# Design review: a minibinder for a KTSC domain-containing protein

The target is a KTSC domain-containing protein, or possibly one domain of it, and the starting design is an 88-residue minibinder. All structures and binding effects here are model predictions, and experiments could tell a different story.

Target sequence: MAHYAYLQNQIVVDIIVGKDENELIDGLDPETYYAIGTPYTVKRTSYNGRIRYNYAGIGYVYDSIRDAFIPPKCHDEAVIDEATCRWTCANSDHDVVFPE

Starting design: GLRVTMTARILDDGNIMVEFVIEIDDDDVSADEVMARVEKLAAKFKKKTGIDLEVSATEFLDEDGKKRFHVTARAKDGRPVFFSTRVR

A model of the two together, with the target as the first chain:
Amino acid sequence: MAHYAYLQNQIVVDIIVGKDENELIDGLDPETYYAIGTPYTVKRTSYNGRIRYNYAGIGYVYDSIRDAFIPPKCHDEAVIDEATCRWTCANSDHDVVFPE
Amino acid sequence: GLRVTMTARILDDGNIMVEFVIEIDDDDVSADEVMARVEKLAAKFKKKTGIDLEVSATEFLDEDGKKRFHVTARAKDGRPVFFSTRVR
Repeated sequence: MAHYAYLQNQIVVDIIVGKDENELIDGLDPETYYAIGTPYTVKRTSYNGRIRYNYAGIGYVYDSIRDAFIPPKCHDEAVIDEATCRWTCANSDHDVVFPE
Repeated sequence: GLRVTMTARILDDGNIMVEFVIEIDDDDVSADEVMARVEKLAAKFKKKTGIDLEVSATEFLDEDGKKRFHVTARAKDGRPVFFSTRVR
């Protein structure tokens, strides 16, 4: 099985479980097939990091240049880390960790 | 065992991003156990921020067929909450 992100204006609005990327559905690849009848673009996302940067989350933006699902930018001054396609921020005060 | 942590980040527009990290030592973990943990985290978040999150946990299979959990979150006041789940 594989996972697919539904995109509205490049923003992830839903994630589904679907057929493996190598399976054709009515002669179509799954990204094409799952988009039929919807206003959305569909892009495969990988929980185990097999393709594209980052497993999609709701509200992530798909960046077609980096081929990445990028989380929301925390600050105007944040800079993308090209190795991870996640934001780096000099101010870690904004991350509040709630352990069990 | 099971360990769940939540990282919350406040975005410049005031919206909240939450990321749940779920660590599972064995295959016996159920969605009910994960749900109990995330409800406790939501209570800690409410105590610290005043924001009441509705959370849920659902089971899914990853690409290797291993049991994993998604956690969803929404704010009762309707503000946008961005959420994701990772496993260690």

The binder's first strand pairs with the target's tail, near Val96 and Phe98, and its helix covers Phe98. The binder's third strand and following loop meet the target's Ser46 to Arg50, while its fifth strand runs along the target's Ile58 to Tyr60. Each variant mutates the working design, the best so far, and is compared with it.

## Glutamate in place of Asp12

The binder's loop residue Asp12 rests on the target's His75, near the like-charged Asp76. Given glutamate here, the model would expect essentially unaltered binding. Glu12 adds hydrogen bonds to the target backbone at Cys74 and Asp76, but the charge mismatch remains. The starting design stays.

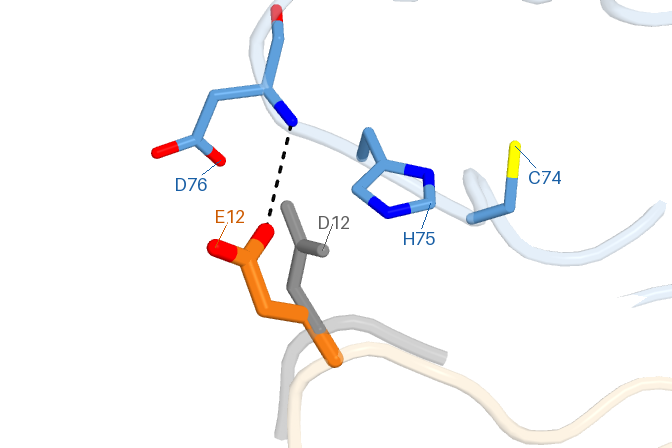
Glutamate in place of Asp12 beside target Cys74, His75 and Asp76, with the old side chain gray, the new one orange and target residues blue. Throughout, dashed lines are the polar contacts of just the one model drawn; the text counts only contacts that most of the models share.

## Asparagine in place of Asp64

In another binder loop, Asp64 hydrogen-bonds to target Asn48 and forms a salt bridge with target Arg50. Due to this mutation, the predicted interaction is undermined, and no reliable pose emerges. Asparagine has nearly the same shape but no charge, which suggests the salt bridge matters. Asp64 stays.

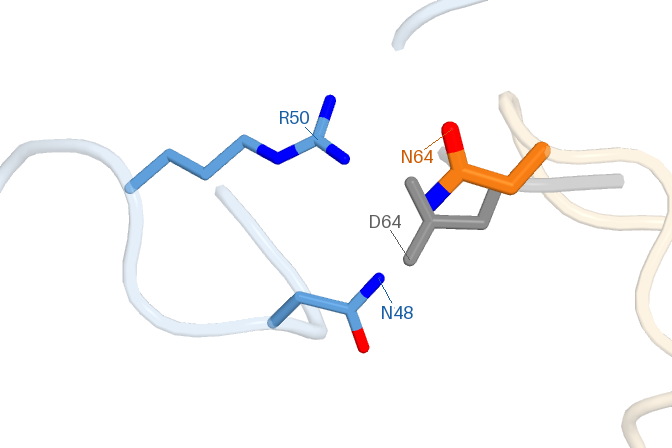
Asparagine in place of Asp64, overlaid on the earlier pose, with target Asn48 and Arg50.

## Histidine in place of Ala8

Ala8, in the binder's first strand, pairs through its backbone with target Val96. Predicted binding after the mutation is weaker, and the model cannot place the binder with confidence. A bulky, polar ring may fit poorly where the strands meet. Alanine is retained.

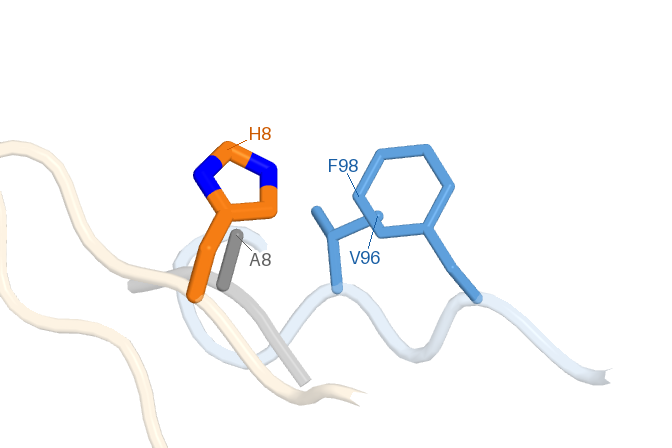
Histidine in place of Ala8, with target Val96 and Phe98.

## Glutamine in place of Arg9

Next along the strand, Arg9 lies against target Cys74 and His94 and forms a salt bridge with Asp95. Given glutamine, the model would expect about the same binding. Gln9 hydrogen-bonds to His94 and Asp95, perhaps compensating for the lost charge, while binder Thr7 leaves Asp95. The working design is unchanged.

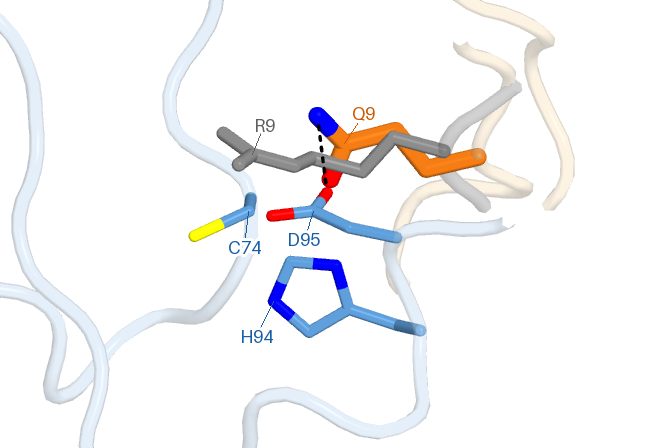
Glutamine in place of Arg9, with target Cys74, His94 and Asp95.

## Tyrosine in place of Glu63

The binder's loop residue Glu63 touches target His3 and Arg50 and hydrogen-bonds to Ser46, Asn48 and the backbone of Tyr47 and Asn48. Due to tyrosine, the modelled interaction is undermined, leaving the pose uncertain. A large neutral ring probably cannot reproduce the carboxylate's hydrogen-bond network. Glu63 remains.

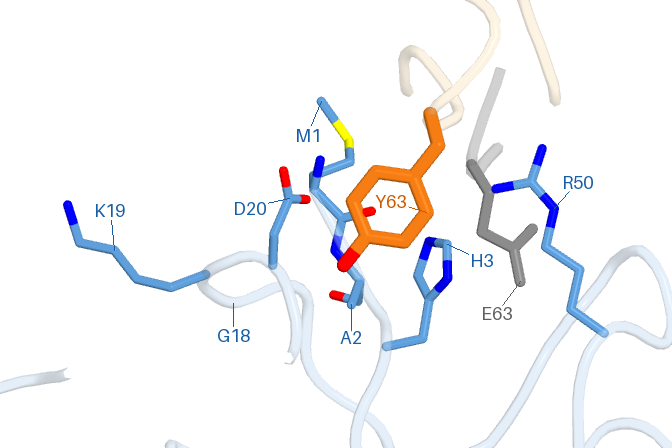
Tyrosine in place of Glu63, overlaid on the earlier pose, with target Met1, Ala2, His3, Gly18, Lys19, Asp20 and Arg50.

## Isoleucine in place of Val87

Near the binder's C-terminus, Val87 leans on target Tyr47 and hydrogen-bonds to it through the backbone. Binding after this mutation is predicted to be weaker, with no dependable pose. Isoleucine is only slightly larger, so space may be tight, though the contacts do not establish this. The mutation is dropped.

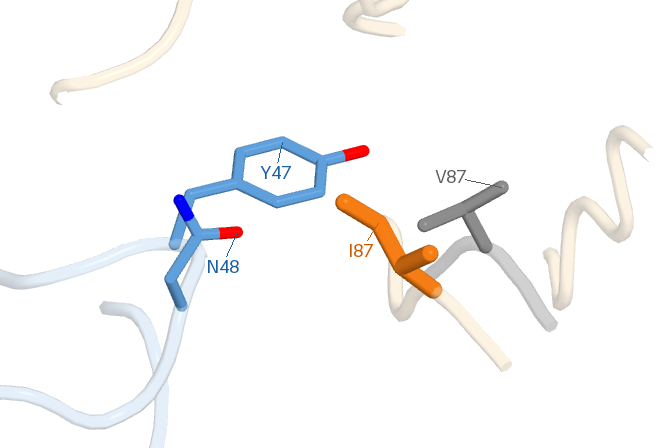
Isoleucine in place of Val87, with target Tyr47 and Asn48.

## Phenylalanine, glycine and glutamine in place of Arg9, Glu19 and Asp64

These binder residues form salt bridges with target Asp95, Arg86 and Arg50, respectively. Given the combined mutations, the model would expect greatly diminished binding, and it finds no convincing pose. Losing the charge pairs is a plausible cause, and glycine may also loosen the binder's second strand. The effects cannot be separated, and none of the mutations is kept.

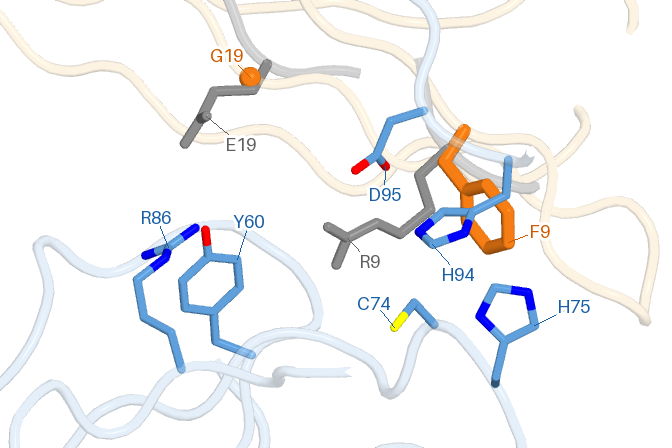
Phenylalanine in place of Arg9 and glycine in place of Glu19, with target Tyr60, Cys74, His75, Arg86, His94 and Asp95.

## Lysine in place of Arg9

Binder Arg9 still contacts target Cys74, His94 and Asp95. Due to lysine, the predicted interaction is reinforced. Lys9 keeps the salt bridge and lies against His94 and Asp95, while binder Asp12 gains a hydrogen bond to target His75. The slimmer side chain may let the neighboring loop settle in this context. This variant becomes the working design.

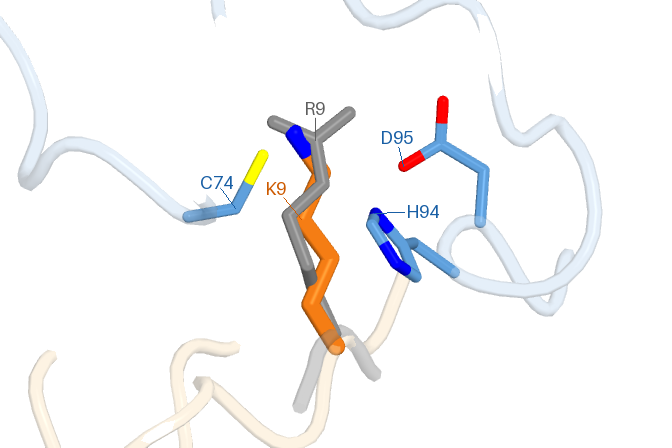
Lysine in place of Arg9, with target Cys74, His94 and Asp95.

## Threonine in place of Asp62

At the end of the binder's third strand, Asp62 touches and hydrogen-bonds to target Asn48. Predicted binding after the mutation is much weaker, and the binder has no well-defined placement. Neutral, branched threonine may lose that bond or distort the turn that presents Glu63 and Asp64. Aspartate stays.

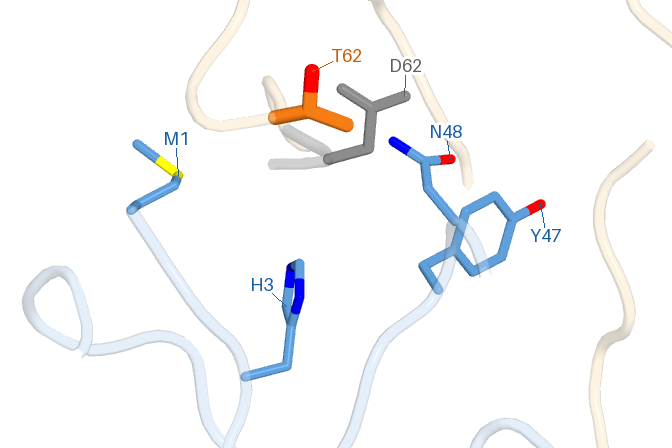
Threonine in place of Asp62, overlaid on the earlier pose, with target Met1, His3, Tyr47 and Asn48.

## Phenylalanine in place of Leu11

In the working design, first-strand Leu11 rests on target Cys74. Given phenylalanine, the model would expect diminished binding. The ring also reaches target Pro72 and Lys73, but the distant binder Glu63 loses packing against target His3 and Asn48. Extra bulk may shift the binder, trading contact here for contact elsewhere. Leucine is retained.

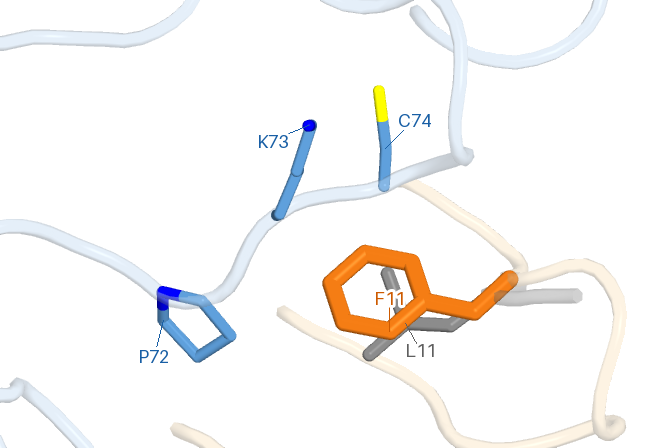
Phenylalanine in place of Leu11, with target Pro72, Lys73 and Cys74.

## Isoleucine, alanine and lysine in place of Leu2, Leu11 and Arg37

Binder Leu2 grazes target Glu100, Leu11 touches target Cys74, and the helix residue Arg37 forms a salt bridge with Glu100. Due to these mutations, the computed interaction is undermined. Each replacement keeps its predecessor's contacts, and binder Met17 reaches Cys74. However, binder Asp12 loses its hydrogen bond to target His75, and binder Phe60 and Glu63 leave target His3. A small shift in seating is possible, but no single mutation can be blamed. All are dropped.

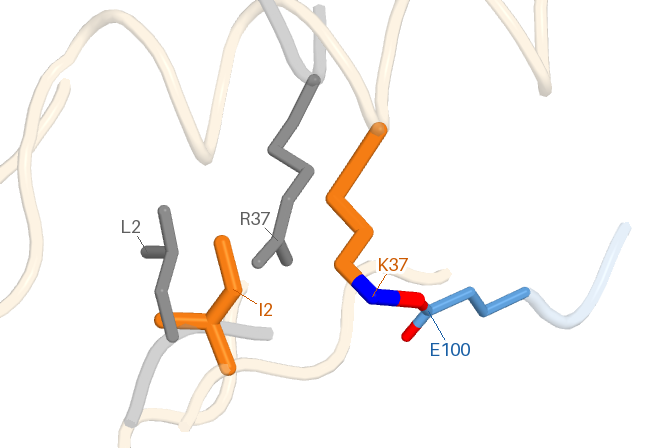
Lysine in place of Arg37 and isoleucine in place of Leu2, with target Glu100.

## Arginine in place of Lys44

Lys44, on the binder's helix, lies over target Phe98 and hydrogen-bonds to the backbone of Pro99. Binding after the mutation is predicted to be about the same. Arginine makes the same contacts, so either long, basic side chain seems adequate. Lysine stays.

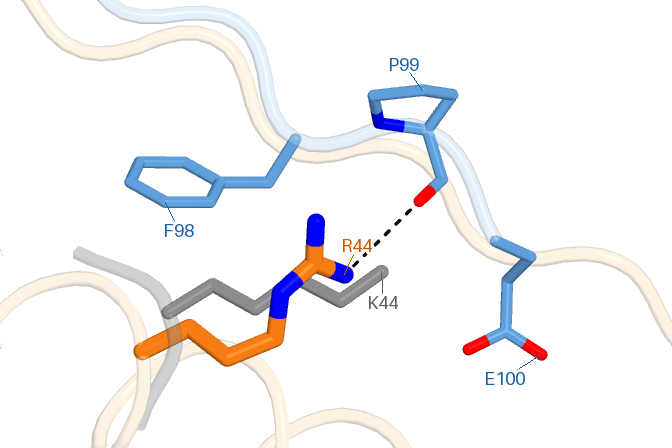
Arginine in place of Lys44, with target Phe98, Pro99 and Glu100.

## Glutamate in place of Asp62

Binder Asp62 is hydrogen-bonded to target Asn48. Given glutamate, the model would expect sharply diminished binding, with no trustworthy pose. Because glutamate preserves the charge and still fares as poorly as threonine, aspartate's short reach and geometry probably matter. Asp62 remains.

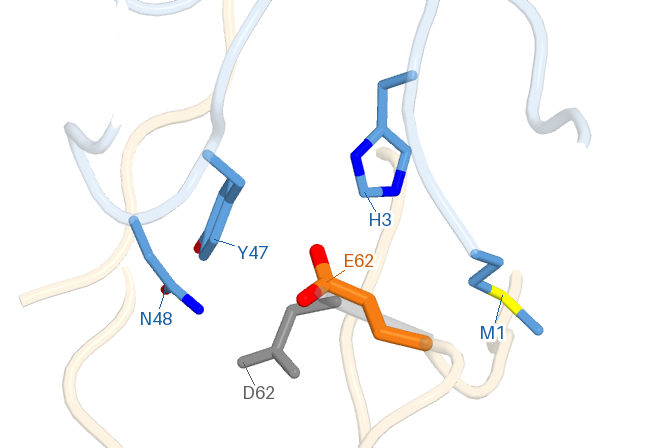
Glutamate in place of Asp62, overlaid on the earlier pose, with target Met1, His3, Tyr47 and Asn48.

## Glycine in place of Ser84

Ser84, in the binder's fifth strand, touches and hydrogen-bonds to target Tyr60. Due to glycine, the predicted interaction is greatly reinforced. Gly84 only brushes target Gly57 and Tyr60, but binder Met17 now packs against Tyr60. Binder Lys9 also reaches target Cys74, and Asp12 bonds to the backbone of target Asp76, although binder Arg3 leaves target Glu100. Removing the side chain may let the surfaces nest more closely, outweighing the lost hydrogen bond. Gly84 joins Lys9 in the working design.

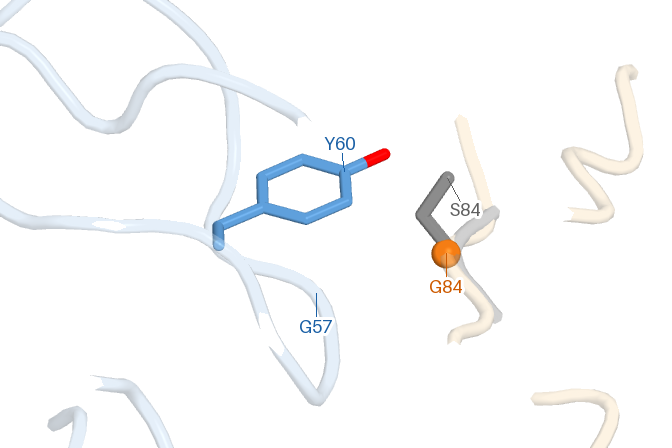
Glycine in place of Ser84, with target Gly57 and Tyr60.

## Tyrosine, glutamate and glutamine in place of Leu2, Asp12 and Asp64

Binder Leu2 skims target Glu100, Asp12 contacts the target's Cys74 to Asp76, and Asp64 pairs with target Arg50. Predicted binding after these mutations is much weaker. Tyr2 and Glu12 keep the old contacts, whereas Gln64 loses the salt bridge and only grazes target Asn48. Other contacts shift in both directions. The earlier asparagine result makes position 64 the leading suspect, though this variant does not isolate it. Nothing is carried forward.

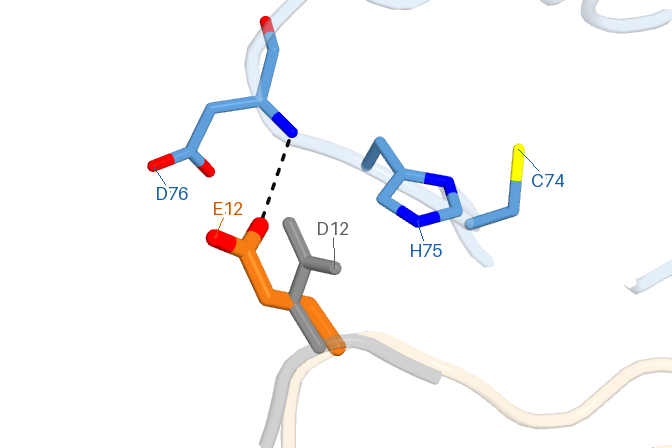
Glutamate in place of Asp12, with target Cys74, His75 and Asp76.

## Arginine in place of Lys9

Binder Lys9 now touches target Cys74 and forms a salt bridge with Asp95. Given arginine, the model would expect essentially unaltered binding. Arg9 keeps these contacts and adds a hydrogen bond to target His94, while binder Asp12 loses its bond to the backbone of target Asp76. Lysine's earlier advantage thus appears to depend on context. The working design keeps Lys9.

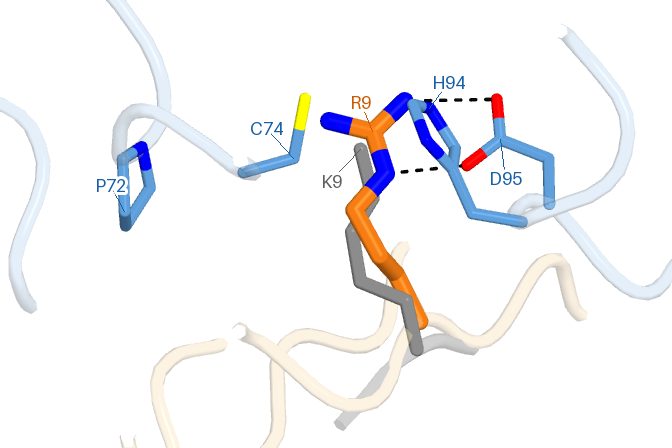
Arginine in place of Lys9, with target Pro72, Cys74, His94 and Asp95.

## Valine, arginine and proline in place of Ala8, Lys9 and Val87

Binder Ala8 pairs with target Val96 and now touches Phe98, Lys9 contacts target Cys74 and Asp95, and Val87 rests on target Tyr47. Due to these mutations, the predicted interaction is reinforced. Val8 keeps the backbone pairing, Arg9 keeps the salt bridge and reaches target His94, and Pro87 stays on Tyr47. Binder Thr7 gains contact with target Val97, while a few contacts elsewhere disappear.

Valine favors strands and is smaller than histidine, while proline is more compact and rigid than isoleucine. Since arginine alone makes little difference, either could contribute, but neither is tested separately. All three mutations enter the working design.

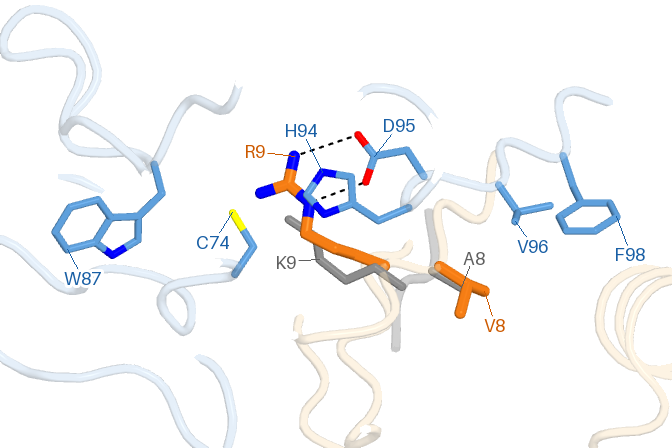
Arginine in place of Lys9 and valine in place of Ala8, with target Cys74, Trp87, His94, Asp95, Val96 and Phe98.

## The resulting design

This last variant is the best overall, with a confidently modelled interface and much stronger predicted binding than the start. It differs from the start at Val8, Gly84 and Pro87, with position 9 back to arginine.

Final design: GLRVTMTVRILDDGNIMVEFVIEIDDDDVSADEVMARVEKLAAKFKKKTGIDLEVSATEFLDEDGKKRFHVTARAKDGRPVFFGTRPR

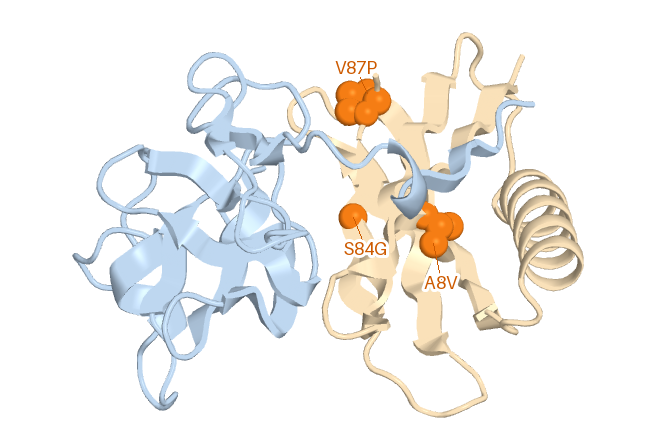
The final complex, with the target pale blue, the binder pale orange and side chains that differ from the start as orange spheres.

## What this target wants

The predictions favor a binder strand paired with the target's His94 to Phe98, with binder Met6, Leu41, Lys44 and Phe45 covering Phe98. On that strand, position 8 suits alanine or valine, position 9 accepts lysine, arginine or glutamine opposite target Asp95, and position 11 does better with leucine than phenylalanine.

Against the target's Ser46 to Arg50, they favor keeping binder Asp62, Glu63 and Asp64 intact, since length as well as charge seems to count. Along the target's Gly57 to Tyr60, they favor backbone pairing through binder Phe83 and glycine at position 84, with a compact valine or proline at position 87 against target Tyr47.

The changes to avoid, on these predictions, are neutralizing or reshaping the binder's acidic turn, placing rings at positions 8 and 11, and adding bulk at positions 84 and 87.